Redesigning an antibody Fv against a Diaporthe small secreted protein

The target is a small secreted protein from the fungus Diaporthe, or possibly one domain of it. The site the antibody faces is a patch of strands bearing tryptophans, bordered by loops with acidic residues and a histidine.

Target sequence: MKPTSTVLTAALGAASVAQAVTNTTFGFGHGVANYTDGHADNALWVNGEDACDYIYLGVFLETMCDFRGGWFEAPDGSWYQFTGCGTGIGNFCLHNEDHTLISCPTWSRYPHVGDGCSNEHGDYFVDRYFIF

Starting Fv: VH: EVQLVESGGGLVQPGGSLRLSCAASEFTVDDYPLSWVRQAPGKGLEWVSVIEIGGSTYYADSVKGRFTISRDSSKNTLYLQMNSLRAEDTAVYYCARAKKLGSLAYWGQGTLVTVSS VL: DIQMTQPPSPLFASVGDRVTITCRASQSVSKLLAWYQQKPGKAPKLLIYKASSLDSGVPSRFSGSGSETEFTLTISSLQPDDFATYYCQQLYSFPYTFGQGTKVEIK

Predicted complex (target, then binder):
Amino acid sequence: MKPTSTVLTAALGAASVAQAVTNTTFGFGHGVANYTDGHADNALWVNGEDACDYIYLGVFLETMCDFRGGWFEAPDGSWYQFTGCGTGIGNFCLHNEDHTLISCPTWSRYPHVGDGCSNEHGDYFVDRYFIF
Amino acid sequence: EVQLVESGGGLVQPGGSLRLSCAASEFTVDDYPLSWVRQAPGKGLEWVSVIEIGGSTYYADSVKGRFTISRDSSKNTLYLQMNSLRAEDTAVYYCARAKKLGSLAYWGQGTLVTVSS
Amino acid sequence: DIQMTQPPSPLFASVGDRVTITCRASQSVSKLLAWYQQKPGKAPKLLIYKASSLDSGVPSRFSGSGSETEFTLTISSLQPDDFATYYCQQLYSFPYTFGQGTKVEIK
């Protein structure tokens, strides 16, 4: 396939097969707050969006592949799975809902990529470690 | 078409061991999550184990520490090593492959394991 | 562990009936729920993934709905081929537990 960009723009031949394409790359890192007793959230967000609104992937001390089987739903409704955690060196890679490989992590550190974040428990910030 | 064929079932005494095999065709065993699911005679389905893409393994509490899921890419085969077998492990054992979101769309025919003295 | 509860078996129905089978999770499983059909002596067959999406080749009389803790499989007009046992499975958190099954039998 393909990329598909336009499910609704045209019925090319009416019978054309089109796939929705997410335009997503993701930042991954940690949400860090005083109120977590030193623990950090595993945090994922769509690049270009506010990292303060990250998707929670479990606590820092656990592998994220164990959290919900590594599955998450992106804001556009697409589902992805992280797999391969725990074999060292960031072997965790992102697969789509068909289990097809999308990307593996690229190291890209950006401290405080989310800064001045707050929720009902207090203030926090977000550090990025990888891009997907 | 995707096919999965289990083998290795049989009669074994309590405390014994058995290794089940699941030969896969039309896909590579490394590329999809692969699961074992069992069904005791007259009972419902029970999830036993999965090996995820990348090699992480997970087990039901009832088999943890006794059963080991693995795969061999050179033989394109999934395995379940079952040790310290108990009467309650008596079941038909299915291997299954995920298709969408971990859902099990492809199943083998099952192989019967009977644990009896 | 997340417990998946289905109504007691059997569920009696006639050809042509609208049949509804429920599945309740002990805690939220989001939409990560699958439905399977099984006939005696056969492996299970996937019907529904992601709570409401039909697997390829599954007749359109089958549908699924629900999210979080309450899920429903519906057969809009029961056919002779649909007398079977139906299982839900959550795929949200290890261990990926099944419901105990609901057998649909002829009335």
């Amino acid at each position: 396939m393909k990329p598909t960009s336009t499910v609704l723009t045209a019925a090319l031949g009416a019978a054309s097969v089109a796939q929705a394409v997410t335009n997503t790359t993701f930042g991954f890192g940690h949400g860090v707050a005083n109120y977590t007793d030193g623990h950090a959230d595993n945090a994922l967000w769509v690049n270009g969006e506010d990292a303060c609104d990250y998707i929670y992937l479990g606590v820092f001390l656990e592998t994220m592949c164990d959290f919900r089987g590594g599955w998450f739903e992106a804001p556009d409704g697409s589902w992805y799975q992280f797999t391969g955690c725990g074999t060292g060196i960031g072997n965790f890679c992102l697969h789509n809902e068909d289990h097809t490989l999308i990307s593996c992590p690229t190291w890209s550190r950006y401290p405080h990529v989310g800064d001045g974040c707050s929720n009902e428990h207090g203030d926090y910030f977000v550090d990025r470690y990888f891009i997907f | 078409e995707v096919q999965l064929v289990e083998s290795g079932g049989g009669l074994v005494q309590p405390g014994g061991s058995l290794r089940l095999s699941c030969a896969a065709s039309e896909f590579t065993v490394d590329d999809y999550p692969l699961s074992w699911v069992r069904q005791a005679p007259g009972k419902g389905l029970e999830w036993v184990s999965v090996i995820e893409i990348g090699g992480s393994t997970y087990y039901a509490d009832s088999v943890k520490g006794r059963f080991t899921i693995s795969r061999d890419s050179s033989k394109n085969t999934l395995y379940l090593q079952m040790n310290s077998l108990r009467a309650e492990d008596t079941a038909v054992y299915y291997c299954a492959r995920a298709k969408k979101l971990g859902s099990l769309a492809y199943w083998g025919q099952g192989t019967l394991v009977t644990v009896s003295s | 562990d997340i417990q998946m509860t289905q109504p007691p078996s059997p569920l009696f129905a006639s050809v042509g009936d609208r049949v509804t089978i429920t599945c309740r999770a002990s805690q939220s499983v989001s939409k990560l729920l699958a439905w399977y059909q099984q006939k005696p002596g056969k492996a299970p067959k996937l019907l529904i993934y992601k709570a409401s999406s039909l697997d390829s080749g599954v007749p359109s009389r089958f549908s699924g709905s629900g999210s979080e803790t309450e899920f429903t499989l519906t057969i809009s007009s029961l056919q002779p081929d649909d007398f079977a046992t139906y299982y839900c499975q959550q795929l949200y958190s290890f261990p990926y537990t099944f419901g105990q099954g609901t057998k649909v039998e002829i009335k």

All structures and binding effects described here are computed, and none has been measured. Numbering is sequential along each chain and follows no antibody scheme. Antibody residues are marked VH or VL, and unmarked residues belong to the target.

At the start, the third VH binding loop, CDR-H3, lies against W71, W79 and the stretch from E97 to H99. CDR-H2 reaches T83, H95 and D66, while VL meets R68, G69, E97 and the tryptophans.

1. This candidate changes K to N at position 100 and L to S at position 101 of VH, in CDR-H3. The lysine forms a salt bridge with D98. The leucine rests against W71, W79 and E97, and its backbone hydrogen-bonds to that of E97. Predicted affinity is far lower than for the starting design, which stays. No reliable pose emerges, but losing a charge pair and hydrophobic cover for the tryptophans is a plausible cause. The two replacements cannot be judged separately.

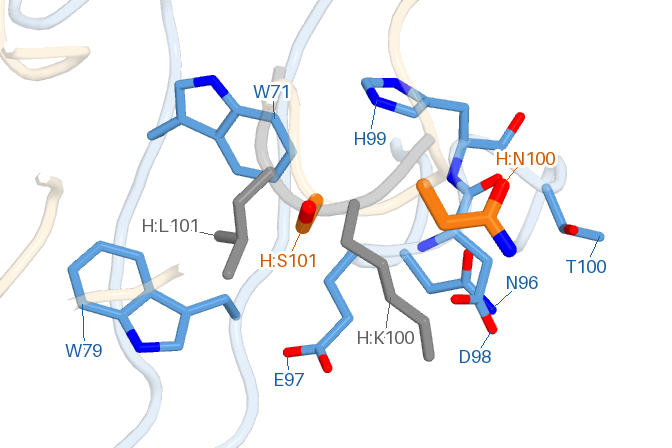
VH K to N at position 100 and L to S at position 101, laid onto the earlier pose near W71, W79, E97 and D98, with old side chains gray, new ones orange and target residues blue. Only one of the repeated predictions is pictured each time, with dashes for its possible hydrogen bonds; the discussion ignores those that don't recur across predictions.

2. In VH, the replacements are D to N at position 31 (CDR-H1) and I to F at position 53 (CDR-H2). The aspartate only grazes H99, whereas the isoleucine nestles against T83, H95 and H99 and hydrogen-bonds to T83 through its backbone. The candidate scores below the starting design and is dropped. Its placement is uncertain. An aromatic ring may be too bulky here, though either replacement could be responsible.

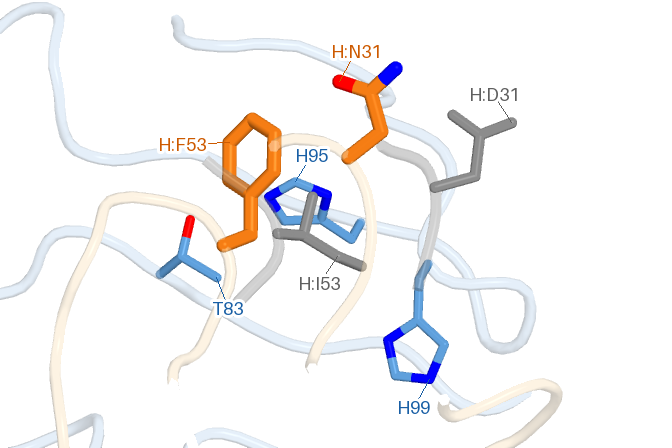
VH D to N at position 31 and I to F at position 53, with T83, H95 and H99.

3. VL takes S to T at position 30, in CDR-L1, where the serine just brushes W79. Predicted affinity is essentially unchanged, and the serine stays. Threonine makes equally little contact, suggesting that an extra methyl group has little to do at this rim position.

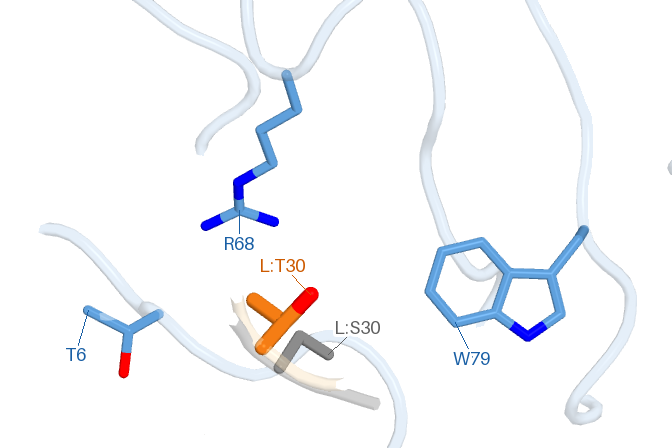
VL S to T at position 30, near R68 and W79.

4. The candidate combines L to M at position 101 of VH with F to Y at position 94 of VL, in CDR-L3. The leucine contacts W71, W79 and E97, and the phenylalanine lies on G69. The pair is predicted to strengthen binding, and both are carried forward. The new residues keep the same partners, so the contacts do not explain the gain. Flexible methionine may fit the tryptophan rings more closely, but neither replacement is tested alone.

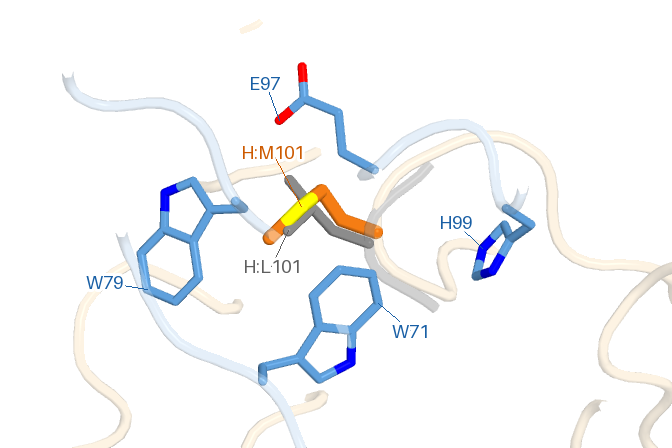
VH L to M at position 101, with W71, W79, E97 and H99.

5. The replacement is K to E at position 99 of VH, a CDR-H3 residue in glancing contact with E97, D98 and H99. It is predicted to impair binding severely and is discarded. The modelled complex has no dependable pose. Repulsion between the new carboxylate and the acidic E97 and D98 is a likely reason.

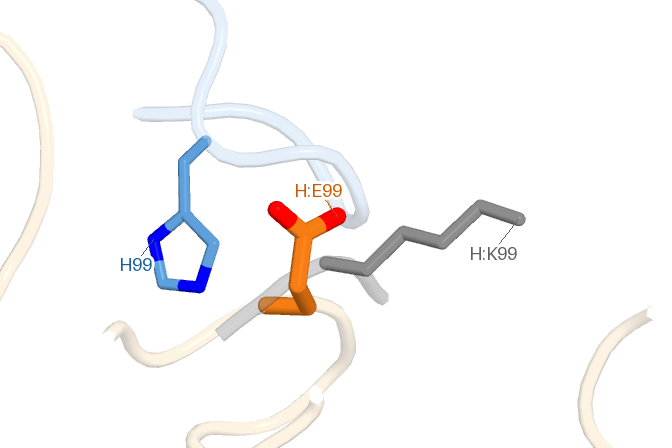
VH K to E at position 99, beside H99.

6. CDR-H2 receives S to N at position 56 of VH, where the serine scarcely reaches G84 and C85. This candidate scores above the best design so far and takes its place. Asparagine sits against G84 and hydrogen-bonds to the backbone of G84 and C85, probably because its longer amide spans a gap that serine cannot. Nearby, VH E52 gains a hydrogen bond to Q81, as does the VH G54 backbone to T87. VL L32 leaves W71, and VL Y92 loses a backbone bond to G69.

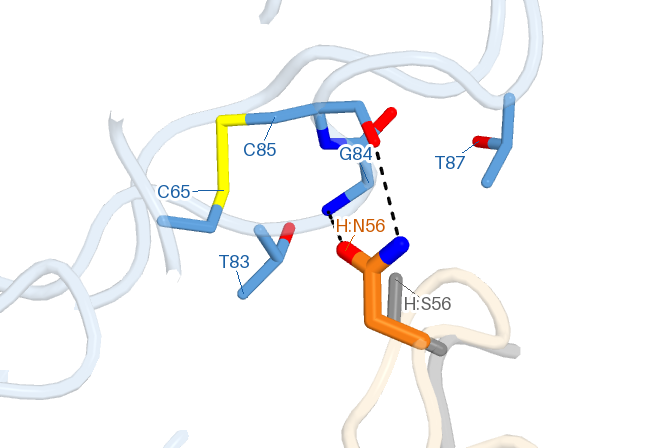
VH S to N at position 56, near G84, C85 and T87.

7. Here VH carries I to S at position 53, replacing the side chain that lies against T83, H95 and H99. Predicted affinity is much lower, so isoleucine remains. Serine only skims H95, the VH G54 bond to T87 disappears, and VH Y58 no longer presses on D66. New VL contacts with W79 and G69 do not compensate. Serine appears too small and polar to cover this surface.

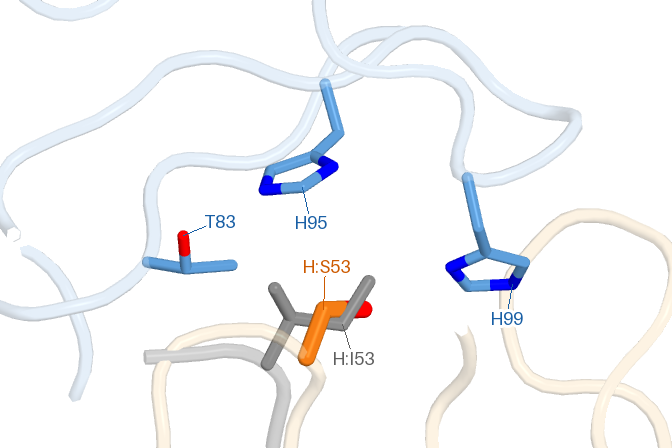
VH I to S at position 53, with T83, H95 and H99.

8. In CDR-L3, the replacement is Y to F at position 92 of VL. The tyrosine lies along R68 and hydrogen-bonds to it. The candidate scores level with the best design so far and is not adopted. Phenylalanine keeps the packing without the hydrogen bond, which implies that the hydroxyl adds little.

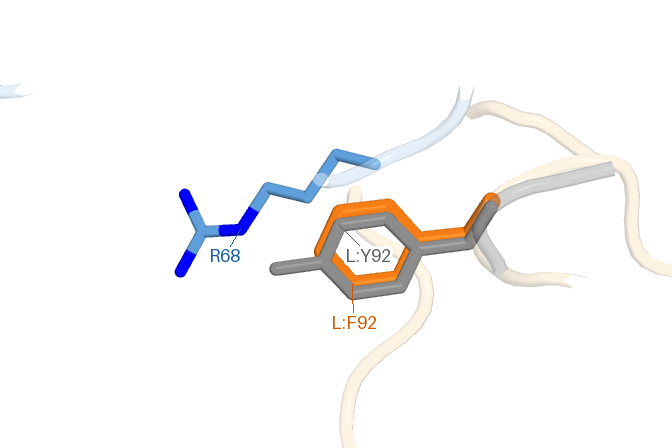
VL Y to F at position 92, beside R68.

9. VH takes G to S at position 102, in CDR-H3, where the glycine backbone hydrogen-bonds to H99. Predicted affinity is higher, and the serine is kept. It hydrogen-bonds to W71, while H99 now bonds to the backbones of VH K99 and VH M101 and loses its packing with VH A98. VH K100 adds a salt bridge to E97. The benefit may come from both the hydroxyl and a resettling of the loop.

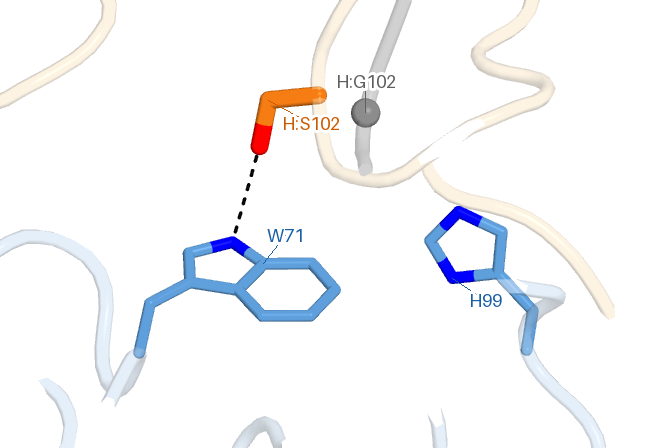
VH G to S at position 102, with W71 and H99.

10. This candidate has I to N at position 53 of VH, again in place of the isoleucine touching T83, H95 and H99. The replacement is predicted to weaken binding and is set aside. Asparagine contacts and hydrogen-bonds to H95 but gives up T83 and H99. A polar bond apparently does not repay the loss of broader nonpolar packing.

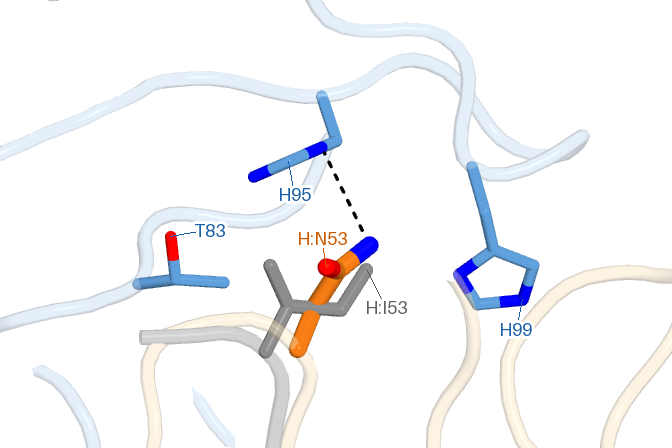
VH I to N at position 53, with T83, H95 and H99.

11. Two replacements arrive together: Y to R at position 58 of VH (CDR-H2) and Y to N at position 96 of VL (CDR-L3). VH Y58 rests on D66 and hydrogen-bonds to it and to the C65 backbone, while VL Y96 lightly touches G69 and W71. The candidate scores far below the best design so far, and both tyrosines stay. Arginine forms a salt bridge with D66 but loses the tyrosine's other contacts, and asparagine finds no lasting partner. The bonds to Q81 and T87 and the VL Y94 packing on G69 vanish, although VL Y92 regains its backbone bond to G69. Either ring may help support its neighbours, but their shares are unresolved.

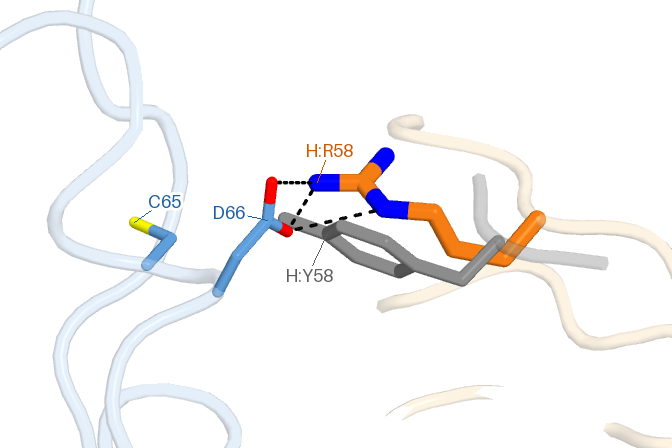
VH Y to R at position 58, near C65 and D66.

12. The replacement is K to L at position 99 of VH, whose backbone now hydrogen-bonds to H99. Predicted affinity holds about steady, and lysine is retained. Leucine preserves that bond, though the links from VH G54 to T87 and VH K100 to E97 are lost. Read alongside candidate 5, this suggests that positive charge is dispensable here while negative charge is harmful.

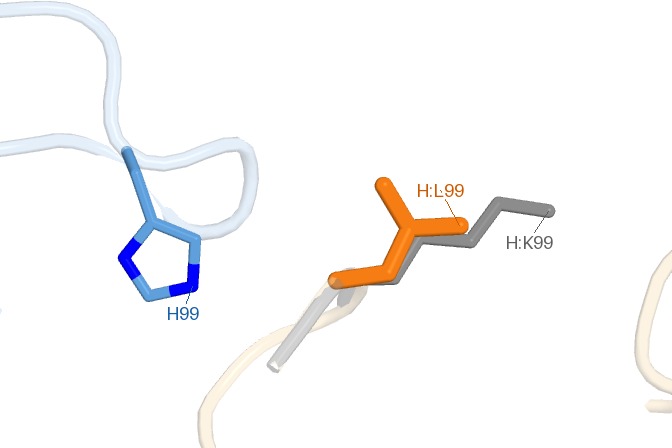
VH K to L at position 99, beside H99.

13. CDR-H1 receives D to R at position 31 of VH, where the aspartate has only faint contact with H99. The candidate scores about the same as the best design so far and is not carried forward. Arginine is just as peripheral, which probably explains why charge reversal is tolerated. That tolerance points to VH F53 as the likelier problem in candidate 2.

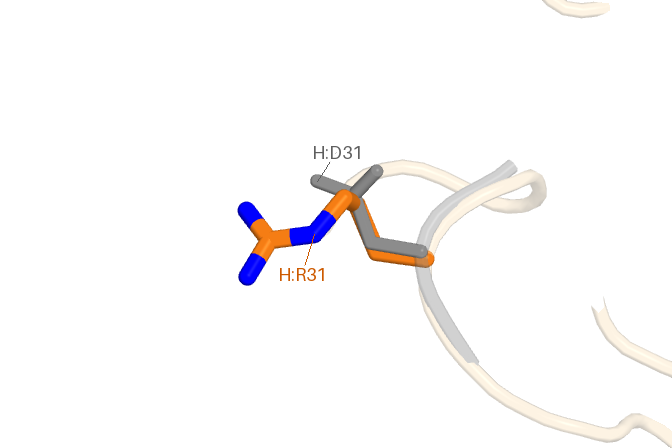
VH D to R at position 31, with no target residue near enough to draw.

14. In VH, I to M at position 53 accompanies A to T at position 98, in CDR-H3. The isoleucine covers T83, H95 and H99, and the alanine now hardly meets H99. Together the replacements are predicted to impair binding, and neither is kept. Methionine retains the isoleucine's partners. Threonine contacts and hydrogen-bonds to H99, but the VH K99 backbone loses its own bond there. Competition for H99 or a poorer methionine fit could be the cause.

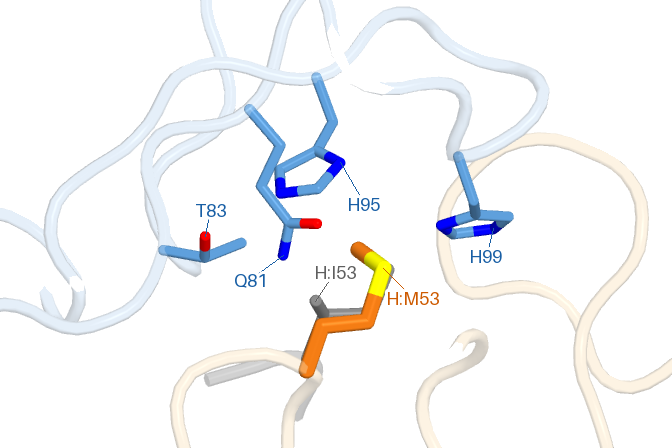
VH I to M at position 53, with Q81, T83, H95 and H99.

15. VH takes G to D at position 54, in CDR-H2, where the glycine backbone hydrogen-bonds to T87 and N91. Predicted affinity is far lower, and glycine stays. Aspartate presses against T83 and G84 and bonds to the G84 backbone, and VL L32 picks up R68. However, the glycine's bonds are gone and VH I53 loses T83. The added side chain seems to push the loop out of a close fit.

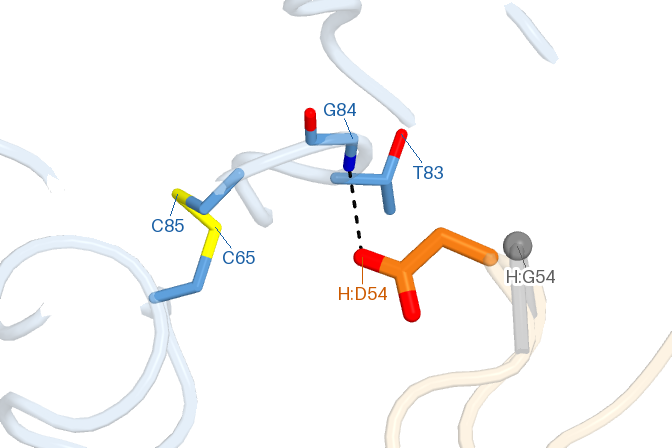
VH G to D at position 54, with the earlier binder laid onto the new pose near T83, G84 and C85.

The best design overall is candidate 9, whose predicted affinity is far higher than at the start. In VH it carries S to N at position 56, L to M at position 101 and G to S at position 102, and in VL, F to Y at position 94. Its interface is modelled with moderate confidence.

Final Fv: VH: EVQLVESGGGLVQPGGSLRLSCAASEFTVDDYPLSWVRQAPGKGLEWVSVIEIGGNTYYADSVKGRFTISRDSSKNTLYLQMNSLRAEDTAVYYCARAKKMSSLAYWGQGTLVTVSS VL: DIQMTQPPSPLFASVGDRVTITCRASQSVSKLLAWYQQKPGKAPKLLIYKASSLDSGVPSRFSGSGSETEFTLTISSLQPDDFATYYCQQLYSYPYTFGQGTKVEIK

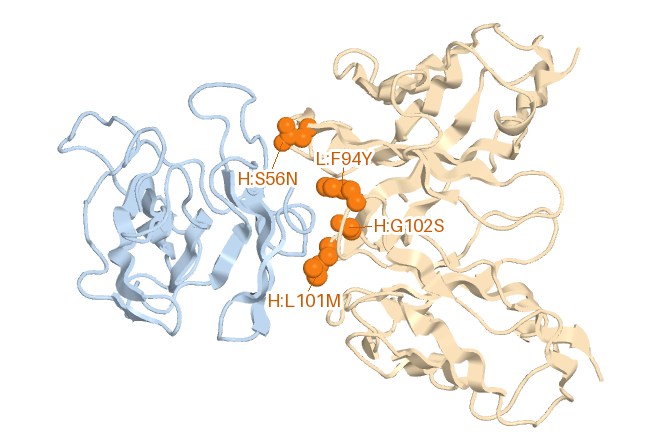
The whole final complex, with the target pale blue, the binder pale orange and side chains that differ from the start as orange spheres.

The predictions favor a binder that holds this target mainly through CDR-H2 and CDR-H3. In VH, that means isoleucine at 53 against T83, H95 and H99, glycine at 54, an amide at 56 reaching the target backbone, and a small hydroxyl at 102 for W71. Paired replacements give less direct support for tyrosine at VH 58, lysine at VH 100 beside E97 and D98, a hydrophobic side chain such as methionine at VH 101 over the tryptophans, and aromatics at VL 94 and 96. VH 31, VL 30 and VL 92 tolerate the replacements tried, without gain. The predictions argue against acidic residues at VH 54 or 99, polar residues at VH 53, and trading broad packing for an isolated hydrogen bond or salt bridge.